Designing an antibody Fv against ribosome-binding factor A

The target is ribosome-binding factor A from [Eubacterium] brachy, possibly one domain of it.

Target sequence: MGRGYRAGRLGEEIRKVASELLIHQLKDPRLMTGMVGVTGVDVSADGSYATIYMSYLPVGDMDNLNVEKAKKDVIEAMEHSKGIIKREIGKHVKIRHIPELLFKYDKSLDYGRRIDELIEQVHKDEE

Starting antibody, heavy chain (HC) and light chain (LC), each numbered sequentially: VH: QVQLQESGPGLVKPSETLSLTCSVSGASINNHLWIWIRQPAGKGLEWIGRFFNPQFILYNPSLRSRVTMSVDTSKNQFSLKLTSVTAADTAVYYCARQYLGGKRGSTIDYWGQGTLVTVSS VL: DIQMTQSPATLSASVGDRVSITCRASQSIRSYLAWYQQKPGKAPKLLIYKASSLQSGVPSRFSGSGSGSEFTLTISSLQPDDFAIYYCQQSKSAPLTFGQGTKVEIK

A model of the two together, with the target as the first chain:
Amino acid sequence: MGRGYRAGRLGEEIRKVASELLIHQLKDPRLMTGMVGVTGVDVSADGSYATIYMSYLPVGDMDNLNVEKAKKDVIEAMEHSKGIIKREIGKHVKIRHIPELLFKYDKSLDYGRRIDELIEQVHKDEE
Amino acid sequence: QVQLQESGPGLVKPSETLSLTCSVSGASINNHLWIWIRQPAGKGLEWIGRFFNPQFILYNPSLRSRVTMSVDTSKNQFSLKLTSVTAADTAVYYCARQYLGGKRGSTIDYWGQGTLVTVSS
Amino acid sequence: DIQMTQSPATLSASVGDRVSITCRASQSIRSYLAWYQQKPGKAPKLLIYKASSLQSGVPSRFSGSGSGSEFTLTISSLQPDDFAIYYCQQSKSAPLTFGQGTKVEIK
């Protein structure tokens, strides 16, 4: 019998674990074509599901189709790593049931839809 | 114009932590990809990692168990720590900027002058 | 990891010669390739980006060609200032990787 976290605290602990794994452990080549980050985690009211929100920053001279493929590949890589992520959550958080993990993109940080605008914005300050 | 300058101890003892800072002028640190690269004497270049804003960090898998990069936006600086160093970590360390893409490509266009870090007893 | 292999390791040539350096990638990198020049004691300097585009301020005697997995840097008329080590670098996928370098020696 373990002690659970409140949903908000559990979400933040899952975010930390997922971010640490992404930065230091996950090796899937699909994670390496741009920059990937974990921006937040929402845990369902009953603790059954945790939605891990991702953000993707394209790097290089990619058109929108290549960016959308890369973003899909990132989700598939995270799905492939779901077991490792759940195991690490269990090590760091004392809860009765590890939530099922869902991966979605954070729409407020969707750089892929505005790549030309992002590149222009990022480099404008050089003038 | 954009300028980068590395600073930190030039001598580090084995098993200790190498710590370097890059000071950036002429651009906001939060608006570009920033990287660390190293070059052992007489050898090629090894990319260490890059970041874009605090939320995007990517390390070379060969080093990532020992590497931490961080940013201090108030000082417009970013930093590298490499733990448990050995003689193999002796190198010239460069901080640099990488463009995201677009007209100029995704290239490393501004380099610091480099700083030699020697790992020795 | 994408491995980058340069040839030759060392190139000796006279002023005025046309010289070429080859870079091969272990898998296709499309045109995500750059060329750098490094002189002793200095940081690398960008010459060519996107395989064939000349960086601003670089002399027009430098040119790049290729796509996919094989690339060439050409110096059309070698000058004394071109004594340096040249590196190719791929930016398709992290970790970013460099060729082992080509030293150009001028007689």

Every structure and every change in binding described here was computed, not measured in a laboratory.

The starting antibody is our first template. What happens if we edit HC arginine 97 to glutamine, in CDR-H3, together with LC serine 93 to proline, in CDR-L3? Arg97 forms a salt bridge with target Glu126, while Ser93 only grazes target Met32 and Thr33. The pair is predicted to be strongly damaging, so the template stays. The model gives no reliable placement for either new side chain. Glutamine carries no charge to pair with Glu126, which may explain part of the loss.

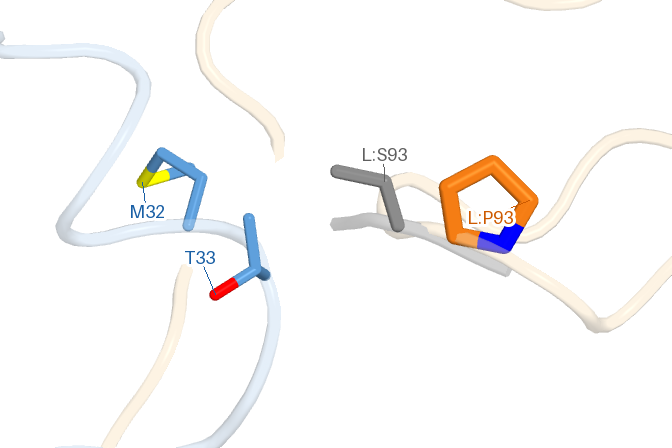
LC serine 93 (gray) to proline (orange), with target residues Met32 and Thr33 in blue. Here and below, any dashes link polar atoms that lie close in one sampled model; some don't hold up in repeat predictions, and the text doesn't count them.

Now consider CDR-H2. HC Phe56 lies against target Met35, Val36, Gly37, Ser55, Tyr56, Leu57 and Tyr111, and its neighbor Ile57 lightly touches target Ile23 and Met35. What should we expect from phenylalanine 56 to histidine with isoleucine 57 to threonine? This candidate is far inferior by the score, and the template is unchanged. Neither new residue can be placed with confidence. Both edits bring in more polar side chains, probably a poor match for a largely nonpolar patch.

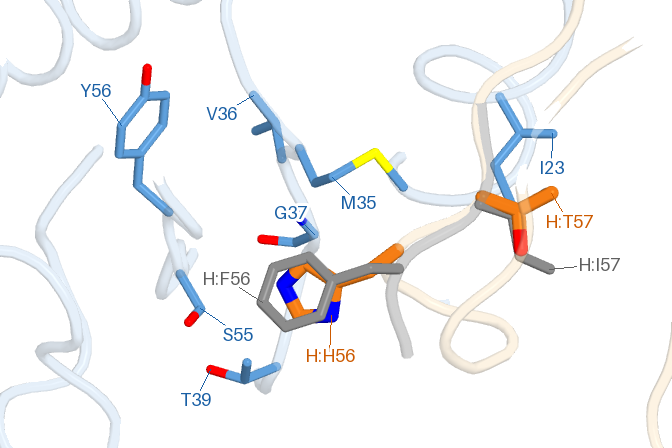
HC phenylalanine 56 to histidine and isoleucine 57 to threonine, laid onto the earlier design's pose, near target Met35, Val36 and Ser55.

Suppose Ile57 is left alone, and phenylalanine 56 to histidine is joined instead by HC arginine 104 to asparagine. Arg104, in CDR-H3, makes a salt bridge with target Glu126; Phe56 has the broad contacts just described. Does the new partner change the picture? It comes out far behind in the prediction, and the template holds. Again the modelled positions are too uncertain to read. Asparagine cannot replace the positive charge, a likely handicap, but the two edits cannot be separated.

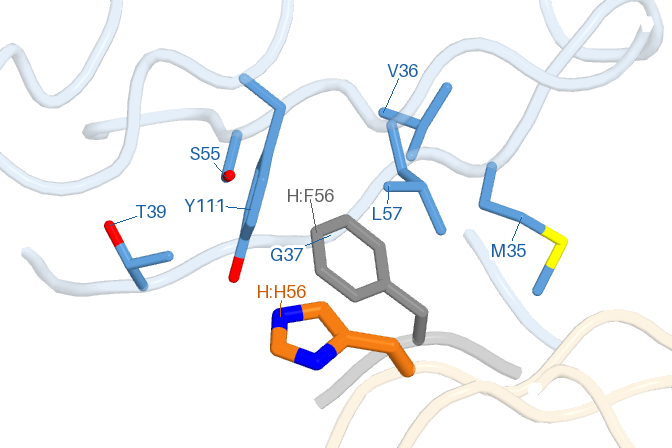
HC phenylalanine 56 to histidine, laid onto the earlier design's pose, near target Met35, Leu57 and Tyr111.

Turn to the light chain. LC Tyr32, in CDR-L1, packs on target Asp61 and its side chain hydrogen-bonds to that residue's backbone. LC Ala94, in CDR-L3, packs on target Met32 and shares a backbone-to-backbone hydrogen bond with it. Could tyrosine 32 to arginine plus alanine 94 to methionine do better? The candidate ranks much worse, and we keep the template. With no dependable pose for either residue, the contacts do not explain why; an arginine near an aspartate might even have looked promising.

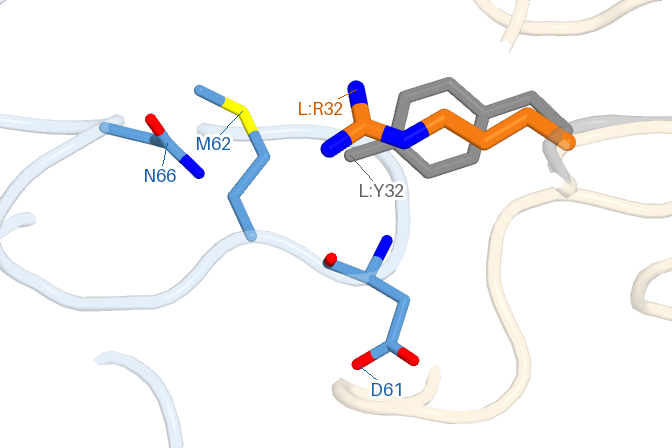
LC tyrosine 32 to arginine, laid onto the earlier design's pose, near target Asp61, Met62 and Asn66.

What about a larger aromatic in CDR-H1? HC Leu33 packs on target Met35 and Val59. The edits are leucine 33 to tryptophan and, once more, arginine 104 to asparagine, which gives up the charged partner of target Glu126. Together they are predicted to be severely damaging, and the template remains. The model commits to no position for either side chain. Tryptophan is nonpolar enough but much bulkier, so crowding is a plausible contributor, alongside the lost charge.

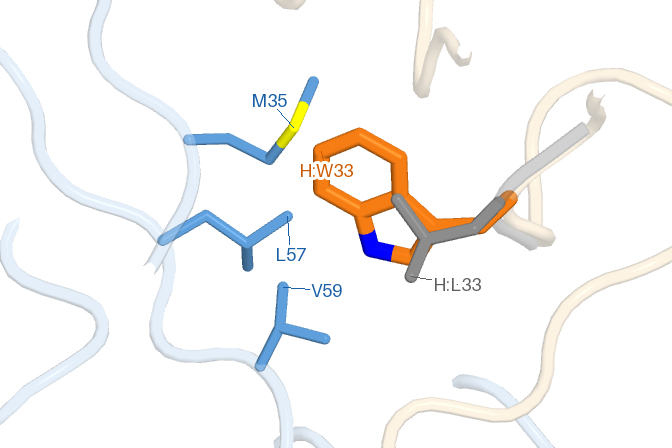
HC leucine 33 to tryptophan, laid onto the earlier design's pose, near target Met35, Leu57 and Val59.

Can one residue take over another's job? HC His32, in CDR-H1, packs on target Val122 and hydrogen-bonds to its backbone. HC Tyr99, in CDR-H3, packs on target His123 and Glu126 and hydrogen-bonds to Glu126. Now make histidine 32 to arginine and tyrosine 99 to isoleucine. The outcome is neutral: the candidate scores about level, and the template is retained. Arg32 still packs on Val122 and gains a salt bridge with Glu126, while Ile99 has no lasting contact with the target. Perhaps the new charge pair offsets what Tyr99 gave up.

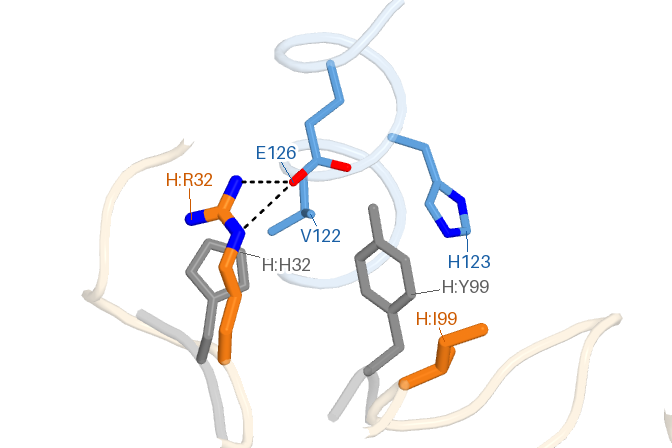
HC histidine 32 to arginine and tyrosine 99 to isoleucine, near target Val122, His123 and Glu126.

If Phe56 fills a nonpolar patch, would a still larger ring fill it better? Try HC phenylalanine 56 to tryptophan with LC lysine 92 to threonine, a CDR-L3 position that merely brushes target Thr33. The prediction puts this candidate far behind, and the template does not move. Neither replacement settles into a trustworthy pose. Tryptophan's extra size may be more than the site accepts, though the lysine edit came along too.

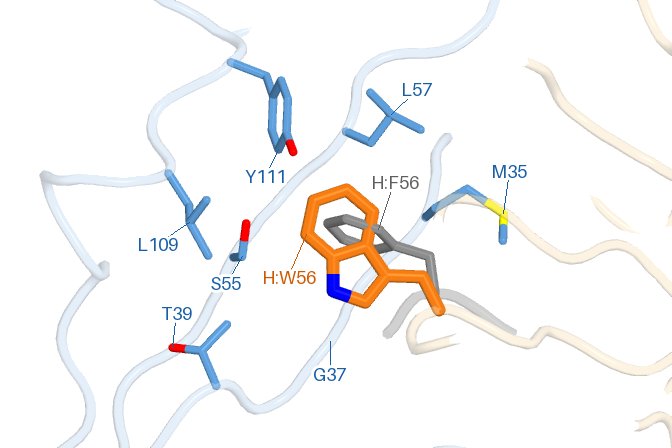
HC phenylalanine 56 to tryptophan, laid onto the earlier design's pose, near target Met35, Leu57, Leu109 and Tyr111.

And a smaller nonpolar residue? The edits are HC phenylalanine 56 to leucine and HC tyrosine 99 to glycine, the second removing a side chain that touches target His123 and Glu126. By the score this candidate is far superior, and it becomes the new template. Leu56 keeps target Met35, Val36, Ser55 and Tyr111, while Gly99 just skims target Val59. Elsewhere, HC Ser106 now packs on target Gly60, and the LC Arg30 side chain hydrogen-bonds to the backbone of target Asn64. Leucine is compact and nonpolar, which probably suits the patch, but the gain belongs to the pair.

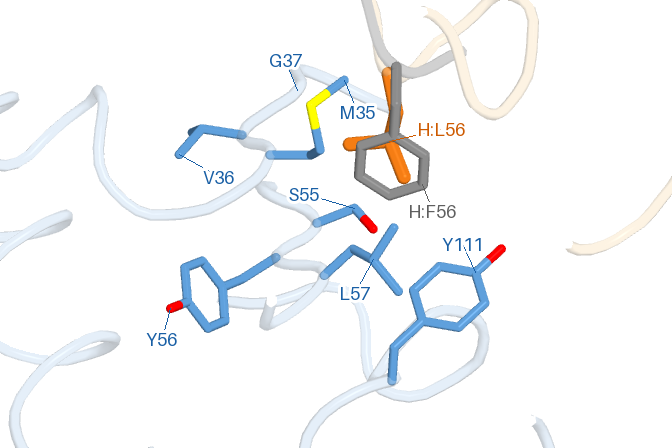
HC phenylalanine 56 to leucine, near target Met35, Val36, Ser55 and Tyr111.

On this new template, HC Asn31 in CDR-H1 packs on target Leu118, and HC Tyr59 in CDR-H2 packs on target Ile23 and His24. What follows from asparagine 31 to arginine and tyrosine 59 to glycine? They are predicted to be heavily damaging, and the template stands. Neither residue is placed confidently. Glycine has no side chain to cover Ile23, and arginine puts a charge beside a leucine; either could hurt.

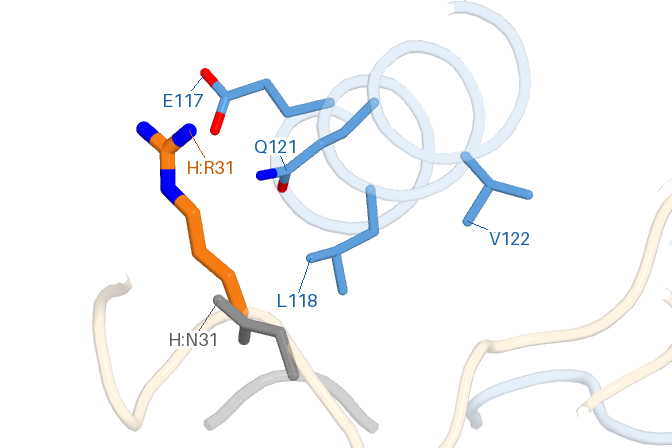
HC asparagine 31 to arginine, near target Glu117, Leu118, Gln121 and Val122.

Back in CDR-H3, HC Gly102 only skims target Gly60, Met62 and Ile119, whereas Arg104 packs on target His123 and pairs with Glu126. Would glycine 102 to tryptophan, with arginine 104 to valine, win more surface? It ranks far worse, leaving the template in place. For all its size, Trp102 touches target Met62 and Asp63 only lightly, and Val104 finds no stable partner. Valine cannot form the salt bridge, a likely part of the cost.

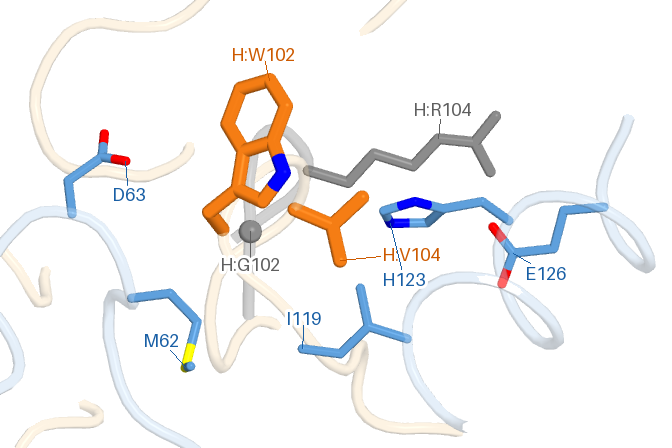
HC glycine 102 to tryptophan and arginine 104 to valine, near target Met62, Asp63, His123 and Glu126.

What if Arg104 keeps its positive charge? Take arginine 104 to lysine, plus leucine 56 to glutamine at the spot where Leu56 packs on target Met35, Val36, Ser55 and Tyr111. The candidate is far inferior by the score, and the template survives. No confident placement emerges for either residue. Glutamine's polarity probably fits poorly among those mainly nonpolar neighbors; whether lysine is also at fault cannot be told.

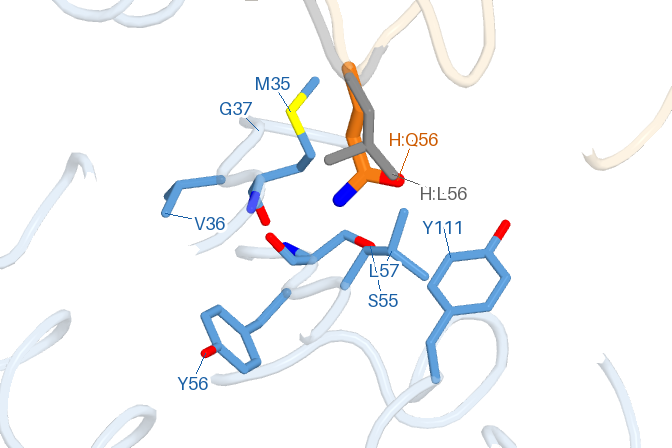
HC leucine 56 to glutamine, laid onto the earlier design's pose, near target Met35, Val36 and Tyr111.

Next, histidine 32 to asparagine and tyrosine 59 to leucine, both in HC. His32 now packs on target Val122, and Tyr59 on Ile23 and His24. Is trimming both wise? The pair is predicted to be advantageous, a plain gain, and this candidate becomes the template. Asn32 still packs on Val122, and Leu59 keeps Ile23 but leaves His24. HC Val2 gains packing on target Glu126, and the backbone of Gly102 hydrogen-bonds to target Asp61. A nonpolar leucine against Ile23 makes chemical sense, though the two edits share the credit.

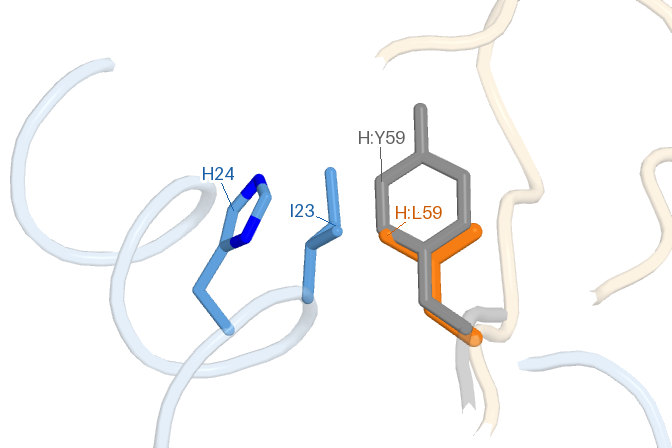
HC tyrosine 59 to leucine, near target Ile23 and His24.

How particular are these positions about shape? Try HC leucine 56 to isoleucine and leucine 59 to methionine. Leu56 packs here on target Met35, Val36 and Tyr111, and Leu59 on Ile23. All four side chains are nonpolar, yet the candidate ranks far worse and the template is kept. Ile56 trades Val36 for Leu57, Met59 still meets Ile23, and the HC Arg50 side chain loses its hydrogen bond to the backbone of target Gly34. These modest shifts do not fully account for so large a drop.

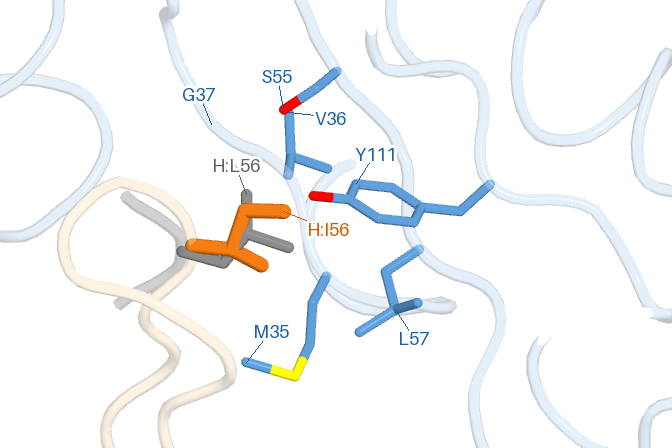
HC leucine 56 to isoleucine, near target Met35, Val36, Leu57 and Tyr111.

Finally, what does a negative charge do at position 56? The edits are HC leucine 56 to glutamate and HC leucine 33 to methionine, where Leu33 packs on target Met35 and Val59. This candidate falls far behind in the prediction, so the template is not replaced. Met33 keeps both contacts. Glu56 holds Met35 and gains a hydrogen bond to target Ser55, but loses Val36 and Tyr111. A charge in a mostly nonpolar patch is a likely cause.

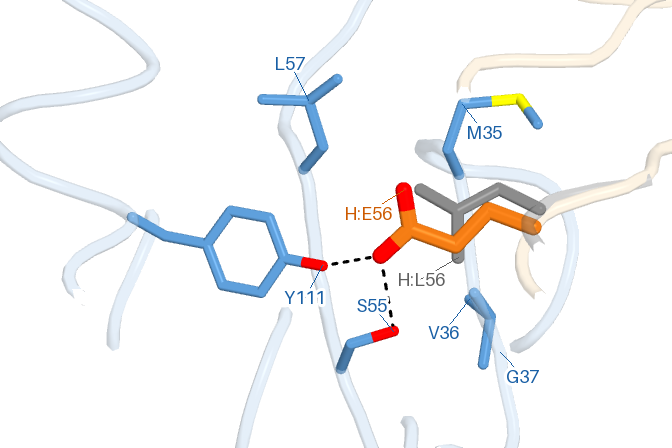
HC leucine 56 to glutamate, near target Met35, Val36, Ser55 and Tyr111.

The overall best is therefore the template carrying four HC edits: histidine 32 to asparagine, phenylalanine 56 to leucine, tyrosine 59 to leucine and tyrosine 99 to glycine. It is predicted to be far superior to the start, with moderate confidence in its interface.

Final antibody: VH: QVQLQESGPGLVKPSETLSLTCSVSGASINNNLWIWIRQPAGKGLEWIGRFFNPQLILLNPSLRSRVTMSVDTSKNQFSLKLTSVTAADTAVYYCARQGLGGKRGSTIDYWGQGTLVTVSS VL: DIQMTQSPATLSASVGDRVSITCRASQSIRSYLAWYQQKPGKAPKLLIYKASSLQSGVPSRFSGSGSGSEFTLTISSLQPDDFAIYYCQQSKSAPLTFGQGTKVEIK

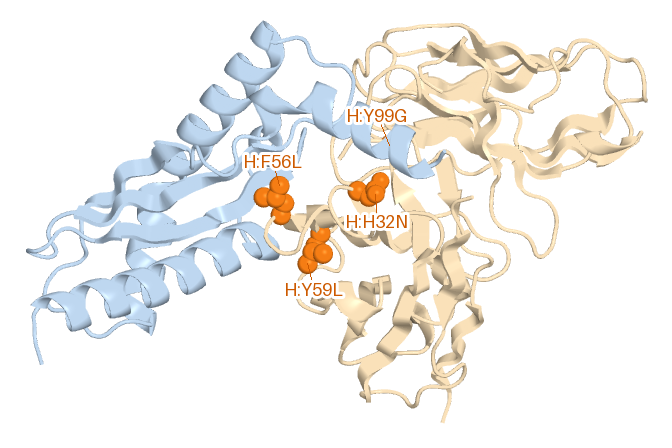
The whole final complex, target pale blue and binder pale orange, with the side chains that differ from the start as orange spheres.

So what does this target want from a binder? The predictions favor a compact nonpolar side chain at HC 56, facing target Met35, Val36 and Tyr111: leucine appears in the best designs, while histidine, tryptophan, glutamine, isoleucine and glutamate all sit in losing pairs. Leucine is also favored at HC 59 against Ile23, and at HC 33 against Met35 and Val59, where tryptophan and methionine came only in losing pairs. Near Glu126, the predictions favor keeping arginine at HC 97 and 104; every candidate that replaced either fell far behind, always with a second edit present. HC 32 and 99 look more forgiving, since the first accepts asparagine and the second glycine in improved designs. On the light chain, keeping Tyr32 and Ala94 beside Asp61 and Met32 is the safer choice, though they were only edited together. Above all, avoid polar or charged groups in the nonpolar patch, and do not assume that a bigger side chain, or a similar one, will fit.